# Shaping a minibinder against a YolD-like protein

A methionine marks the binding site on this YolD-like protein from Bacillaceae. It sits on a helix among aliphatic side chains, beside strands rich in charged residues. Every structure and binding effect described here is computed, not observed.

Target sequence: MEKLQRGNKLWEMKFVLPEHTAALKQWREAQDKISKPTLDEQELMEIGHVVMDSLKHELEVNVIYWEDGDFCEVVGVVERVDRYEKYIKLRTEDDILTIKVDCLMSVERV

Starting minibinder, 84 residues: SMLDEIQELLDFTEQYFHKMTPEEREEISIQLNAVYDWMEENEEDVPEEMKDRFEEVSKHARMVLIPVWEYDFQQLLKEMLQNQ

In silico complex, binder last:
Amino acid sequence: MEKLQRGNKLWEMKFVLPEHTAALKQWREAQDKISKPTLDEQELMEIGHVVMDSLKHELEVNVIYWEDGDFCEVVGVVERVDRYEKYIKLRTEDDILTIKVDCLMSVERV
Amino acid sequence: SMLDEIQELLDFTEQYFHKMTPEEREEISIQLNAVYDWMEENEEDVPEEMKDRFEEVSKHARMVLIPVWEYDFQQLLKEMLQNQ
């Protein structure tokens, strides 16, 4: 899985004072984590259509989603959507996985 | 678990009470509760017939709920776009 952002550069760190090193280290560790995705209108509407097709017709989809600073990939069938808790539930071979909608990166038919 | 899945469907019928016809609500609620009670009495030894009934009732409930879920999900996506 490729990172969404390249060049999270911390080259400036080699010019900082020692007492700032802990703060810069913490900042660098936060930079290594990928930010939660923000999708444009076309991307989001496409995800919506594929999610609904999966829900209606029990079609398998490959889902890429953000979790804790990384992207994860899973295959399953959308079993439920919830507007108020803002999630989808994806039935995989082993379990039902809950994924927040704002963490979705892509949803594609298998 | 199958009991948890039935409870979640029952929760949705309550949440969307006003977006279903009285007939749909009543039929789904009766079916879901009947399967729930059946499974609760037979937790240790779930017969194949019970699993088949669970799938049938769950599919019926989902068919009624899917149009409601779809409308709400579209509203969620619209809200997300507006808040960006």

Initially, the binder's third helix runs along the site, while its first helix meets the charged strands. Each step changes the binder and is compared with the reference, the best design so far.

## Step 1: Q7E + M80K

Predicted binding with Q7E + M80K holds, so neither change is kept. Binder position 7 has no lasting target contact. On helix 3, lysine at 80 gives up methionine's contact with the target's Val101 but adds a salt bridge and backbone hydrogen bond to Asp102, perhaps an even trade.

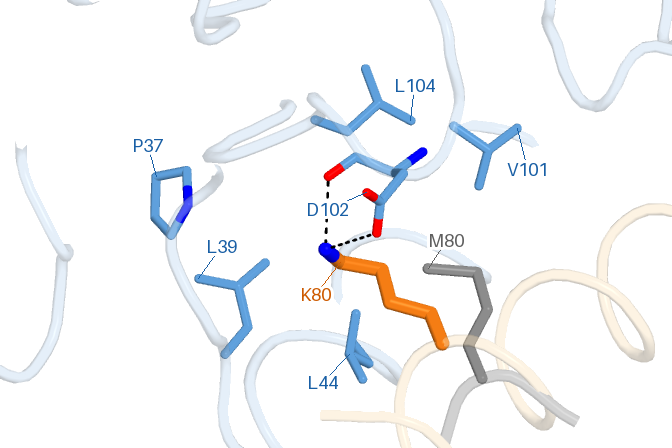
M80K near Leu44, Val101 and Asp102, with the old side chain gray, the new one orange and target residues blue. Throughout, dashed lines are the polar contacts of just the one model drawn; the text follows the consensus of the predictions, so the two can differ.

## Step 2: F73I + Q84T

With F73I + Q84T in place, the modelled binder falls far below the reference. The binder's Phe73 reaches the target's Val51, Met52, Val81, Ile88 and Val101; isoleucine retains only Met52 and Val81. Threonine at the binder's tip loses a hydrogen bond to the target's Leu39 backbone. An underfilled hydrophobic patch is a likely cause, though either change could contribute.

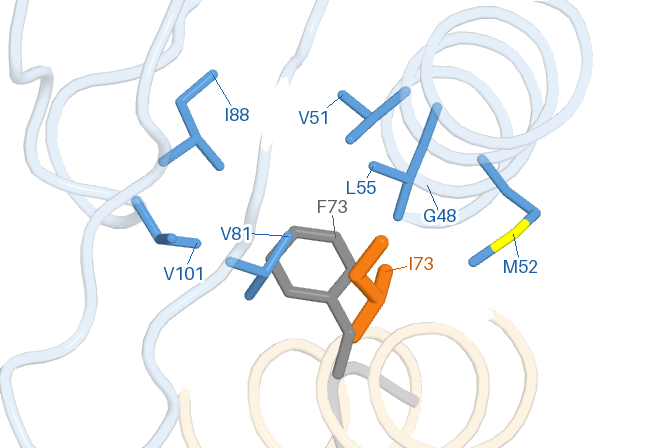
F73I among the target's Val51, Met52, Val81, Ile88 and Val101.

## Step 3: E5S + L77M

The E5S + L77M variant's predicted grip is looser. On helix 1, serine loses Glu5's salt bridge to the target's Arg91 and its contact with Ile96. On helix 3, methionine at 77 touches the target's Gly48 instead of Leu44. Either loss might outweigh removing Glu5's repulsion from the target's Glu79.

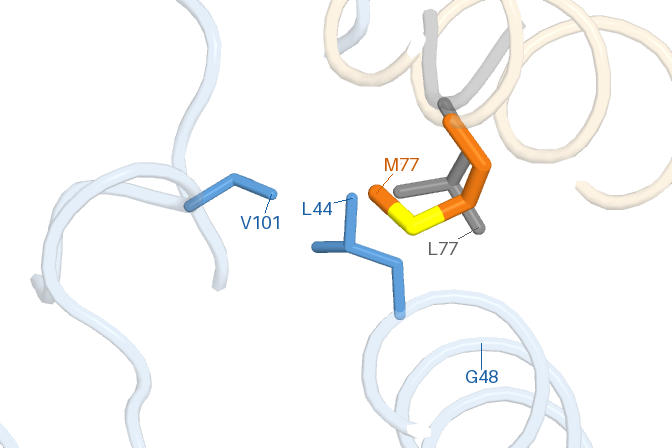
L77M beside the target's Leu44, Gly48 and Val101.

## Step 4: E5W

The computed outcome of E5W is an improvement, and this becomes the reference. Tryptophan itself makes no lasting target contact, but the binder shifts. Its Glu8 leaves the target's Arg80 and Lys89, while helix 2 engages: binder Asn33 hydrogen-bonds to the target's Val81 backbone, and binder Tyr36 rests against Lys89. The benefit seems to come from the new placement.

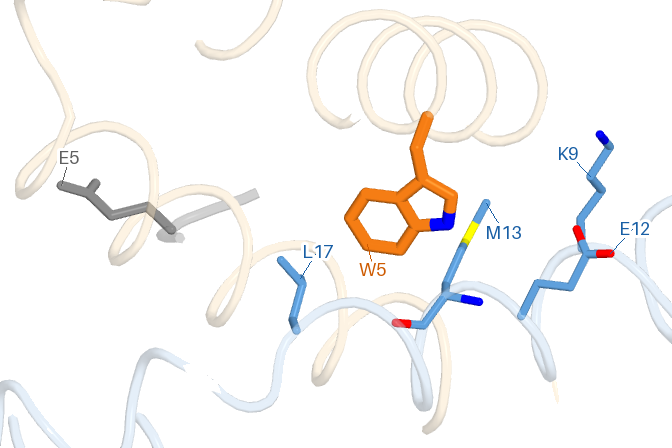
E5W near the target's Lys9, Glu12, Met13 and Leu17, with the old binder laid onto the new pose.

## Step 5: D37E + E40G

The D37E + E40G variant is predicted to bind worse. Both acids, on helix 2, originally pair with the target's Lys89. The longer glutamate at 37 keeps that bridge but loses a hydrogen bond to the target's Tyr87. Glycine at 40 forfeits its bridge and may destabilize the helix. The binder shifts, losing the contacts its Asn33 and Tyr36 had gained.

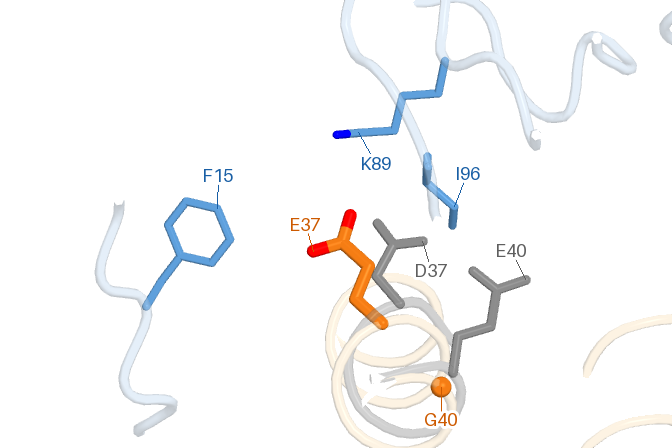
D37E + E40G near the target's Phe15, Lys89 and Ile96, with the old binder laid onto the new pose.

## Step 6: W5R + Q31E

Predicted binding with W5R + Q31E worsens sharply. Arginine at 5 pairs with the target's Glu79 but approaches the like-charged Arg91; binder position 31 stays out of contact. Helix 1 returns to the strands as helix 2 loses contacts, suggesting that the new salt bridge supports a poorer placement.

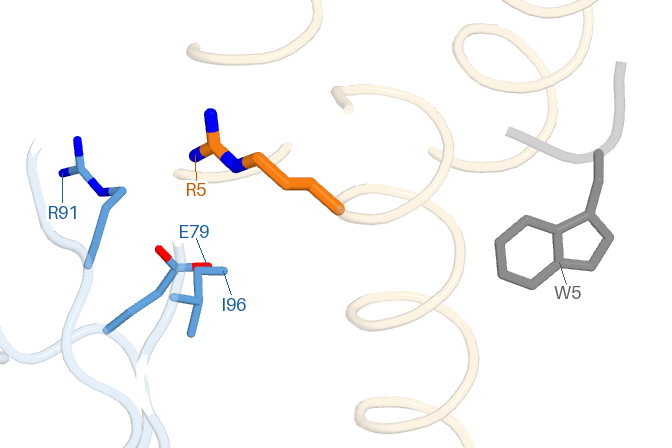
W5R beside the target's Glu79, Arg91 and Ile96, with the old binder laid onto the new pose.

## Step 7: W38L + M80K

With W38L + M80K in place, the binder is expected to outbind the reference, and both changes carry forward. Binder position 38 makes no steady contact. Lysine at 80 again trades the target's Val101 for polar bonds to Asp102, and also touches Leu44. The pose shifts, pairing the binder's Asp37 and Glu40 with the target's Arg80. Since M80K also appeared in a neutral step, lysine cannot take sole credit.

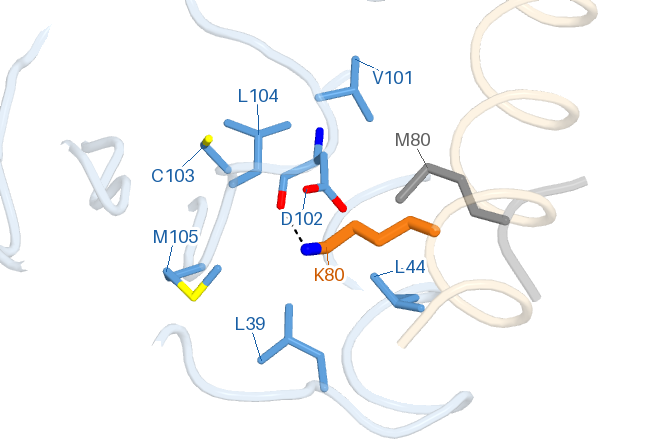
M80K near the target's Leu44, Val101 and Asp102.

## Step 8: N33D + L76F

The N33D + L76F variant's modelled grip is looser. Aspartate at 33 replaces hydrogen bonds to the target's Arg80 with a salt bridge. Phenylalanine at 76 keeps leucine's contacts with the target's Lys86 and Val101 and adds Val81 and Arg83. However, the binder's Phe73 loses the target's Ile47, so the ring may disturb nearby packing.

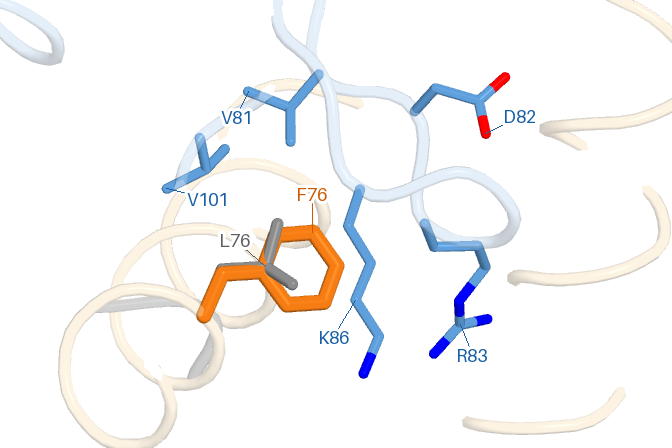
L76F among the target's Val81, Arg83, Lys86 and Val101.

## Step 9: Q75Y

Q75Y makes no appreciable difference to computed engagement and is not kept. Tyrosine lies against the target's Arg83 just as glutamine does, apparently gaining little from its ring.

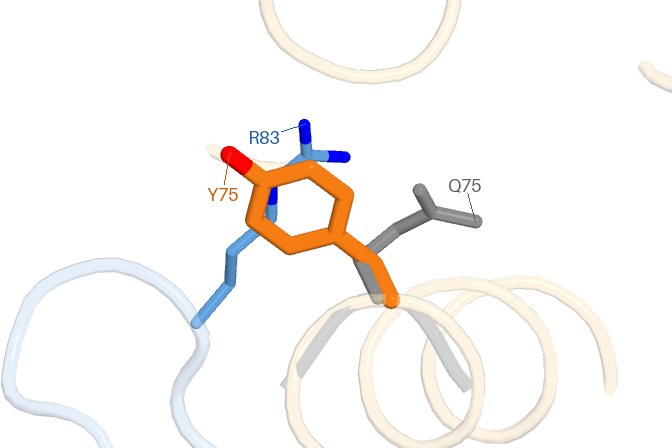
Q75Y beside the target's Arg83.

## Step 10: W5E + V57I

The W5E + V57I variant is predicted to bind about the same, and the reference stands. Neither position has a steady target contact before or after. Tryptophan at 5 therefore seems dispensable in this background, despite its earlier benefit.

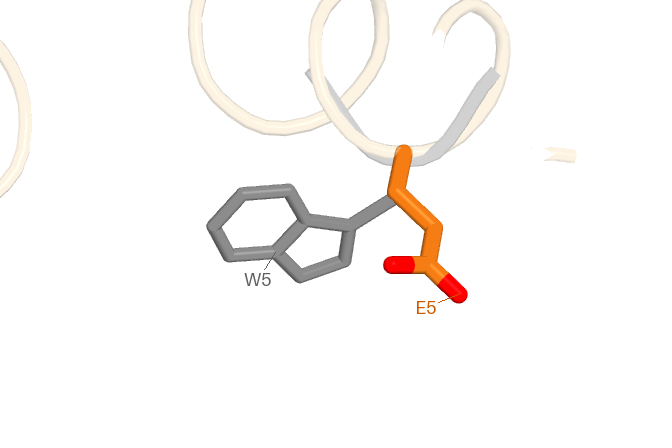
W5E, with no target residue close enough to be drawn.

## Step 11: E70F

Predicted binding with E70F worsens greatly. On helix 3, phenylalanine keeps glutamate's contact with the target's Met52 but cannot pair with Lys56. The binder's Trp69 also loses its backbone bond to the target's Val81, and binder Phe73 loses Ile47 and Leu104. A bulky nonpolar group here appears to unsettle its neighbours.

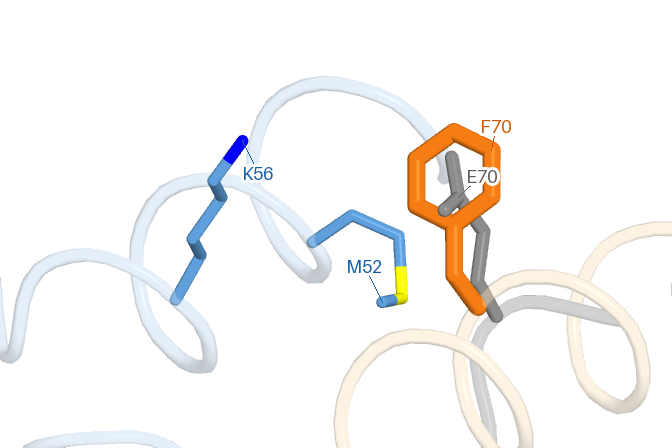
E70F beside the target's Met52 and Lys56.

## Step 12: W69Y + Q75K

With W69Y + Q75K in place, the modelled binder badly underperforms the reference. Tyrosine at 69 still covers the target's Leu55, Arg80 and Val81, but lacks tryptophan's hydrogen bond to the Val81 backbone. Lysine at 75 brings positive charge beside the target's Arg83, which loses its bridge to binder Asp72. Both changes are plausible causes.

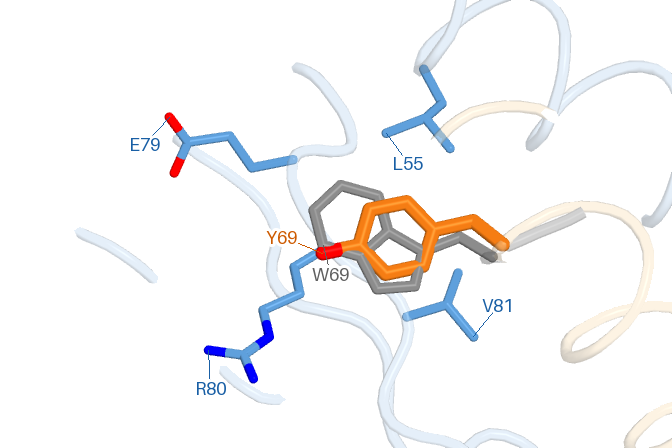
W69Y against the target's Leu55, Arg80 and Val81.

## Step 13: E70L + L77R + Q84L

The E70L + L77R + Q84L variant's predicted grip is far looser, and no reliable bound arrangement emerges. In the reference, Glu70 pairs with the target's Lys56, Leu77 grazes its hydrophobic surface around Leu44, and Gln84 bonds to its Leu39 backbone. Removing polar groups while putting charge against a nonpolar surface could explain the loss.

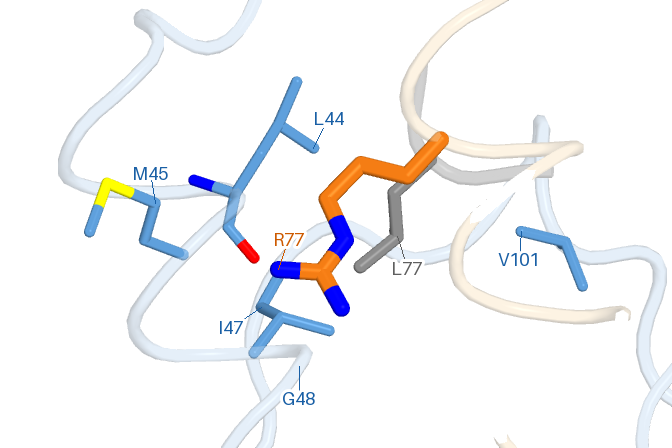
L77R near the target's Leu44, Ile47, Gly48 and Val101, with the variant laid onto the earlier pose.

## Step 14: L77W

The computed outcome of L77W is a loss. Where leucine only brushes the target's Leu44, Ile47, Gly48 and Val101, tryptophan presses against them and hydrogen-bonds to the Leu44 backbone. Yet binder Trp69 loses its bond to the target's Val81, and binder Asp72 its bridge to Arg83. Local bulk seems to cost contacts further along the helix.

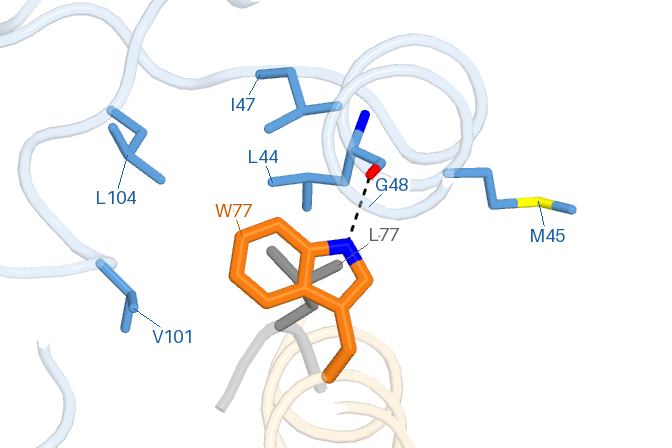
L77W against the target's Leu44, Ile47, Gly48 and Val101.

## Step 15: L38W + E56K + E70Q

The L38W + E56K + E70Q variant is predicted to bind better and becomes the reference. Binder positions 38 and 56 make no steady contact. Glutamine at 70 exchanges the bridge to the target's Lys56 for a hydrogen bond to the Met52 backbone, so that bridge appears replaceable. On helix 2, binder Asn33 and Tyr36 regain their step 4 contacts as the acids release the target's Arg80. No single change can be credited.

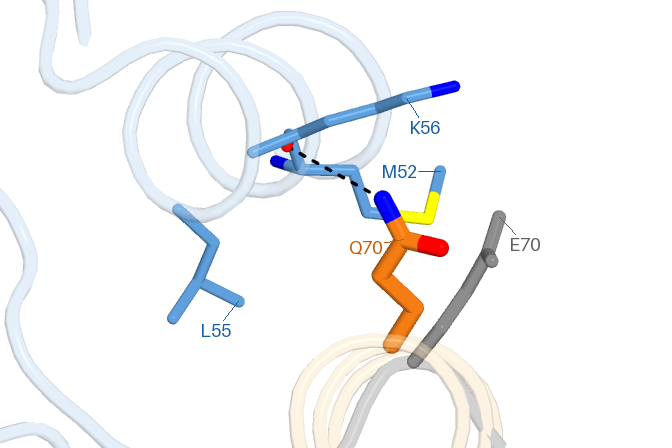
E70Q beside the target's Met52, Leu55 and Lys56.

## Step 16: E26H + E79V + K80N

Predicted binding with E26H + E79V + K80N drops steeply, leaving no trustworthy pose. The binder's Glu26 has no steady contact, but its Glu79 and Lys80 pair with the target's Lys86 and Asp102, respectively. Valine and asparagine cannot form those salt bridges, which may account for the decline.

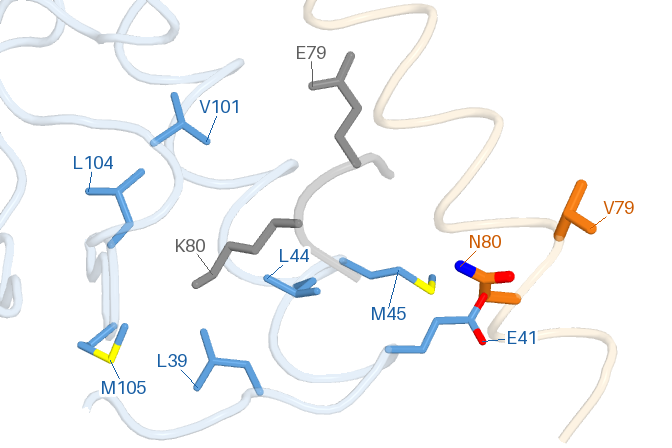
K80N and E79V near the target's Leu44, Val101 and Leu104, with the variant laid onto the earlier pose.

## What this target wants from a binder

The best design comes from step 15. It carries E5W + E56K + E70Q + M80K and is predicted, with a confidently modelled interface, to bind far better than the start.

Final sequence: SMLDWIQELLDFTEQYFHKMTPEEREEISIQLNAVYDWMEENEEDVPEEMKDRFEKVSKHARMVLIPVWQYDFQQLLKEKLQNQ

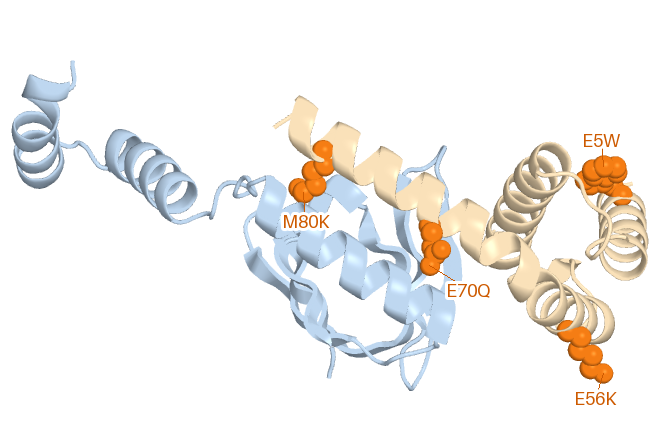
The final complex, with the target pale blue, the binder pale orange and side chains that differ from the start as orange spheres.

The predictions favor an aromatic centre on binder helix 3: Phe73 in the hydrophobic patch around the target's Val51, Ile88 and Val101, and Trp69 bonded to the target's Val81 backbone. Around it they favor leucines at 76 and 77, a polar side chain at 70, and Glu79 and Lys80 facing opposite charges, with Gln84 reaching the target's Leu39 backbone. On helix 2, the binder's Asn33, Tyr36, Asp37 and Glu40 suit the charged strands. Many of these preferences rest on combined changes and remain tentative.

The predictions argue against shrinking the central aromatics, putting nonpolar groups at 70, enlarging 77 or placing positive charge beside the target's Arg83. An added contact is worth having chiefly when the rest of the interface stays seated.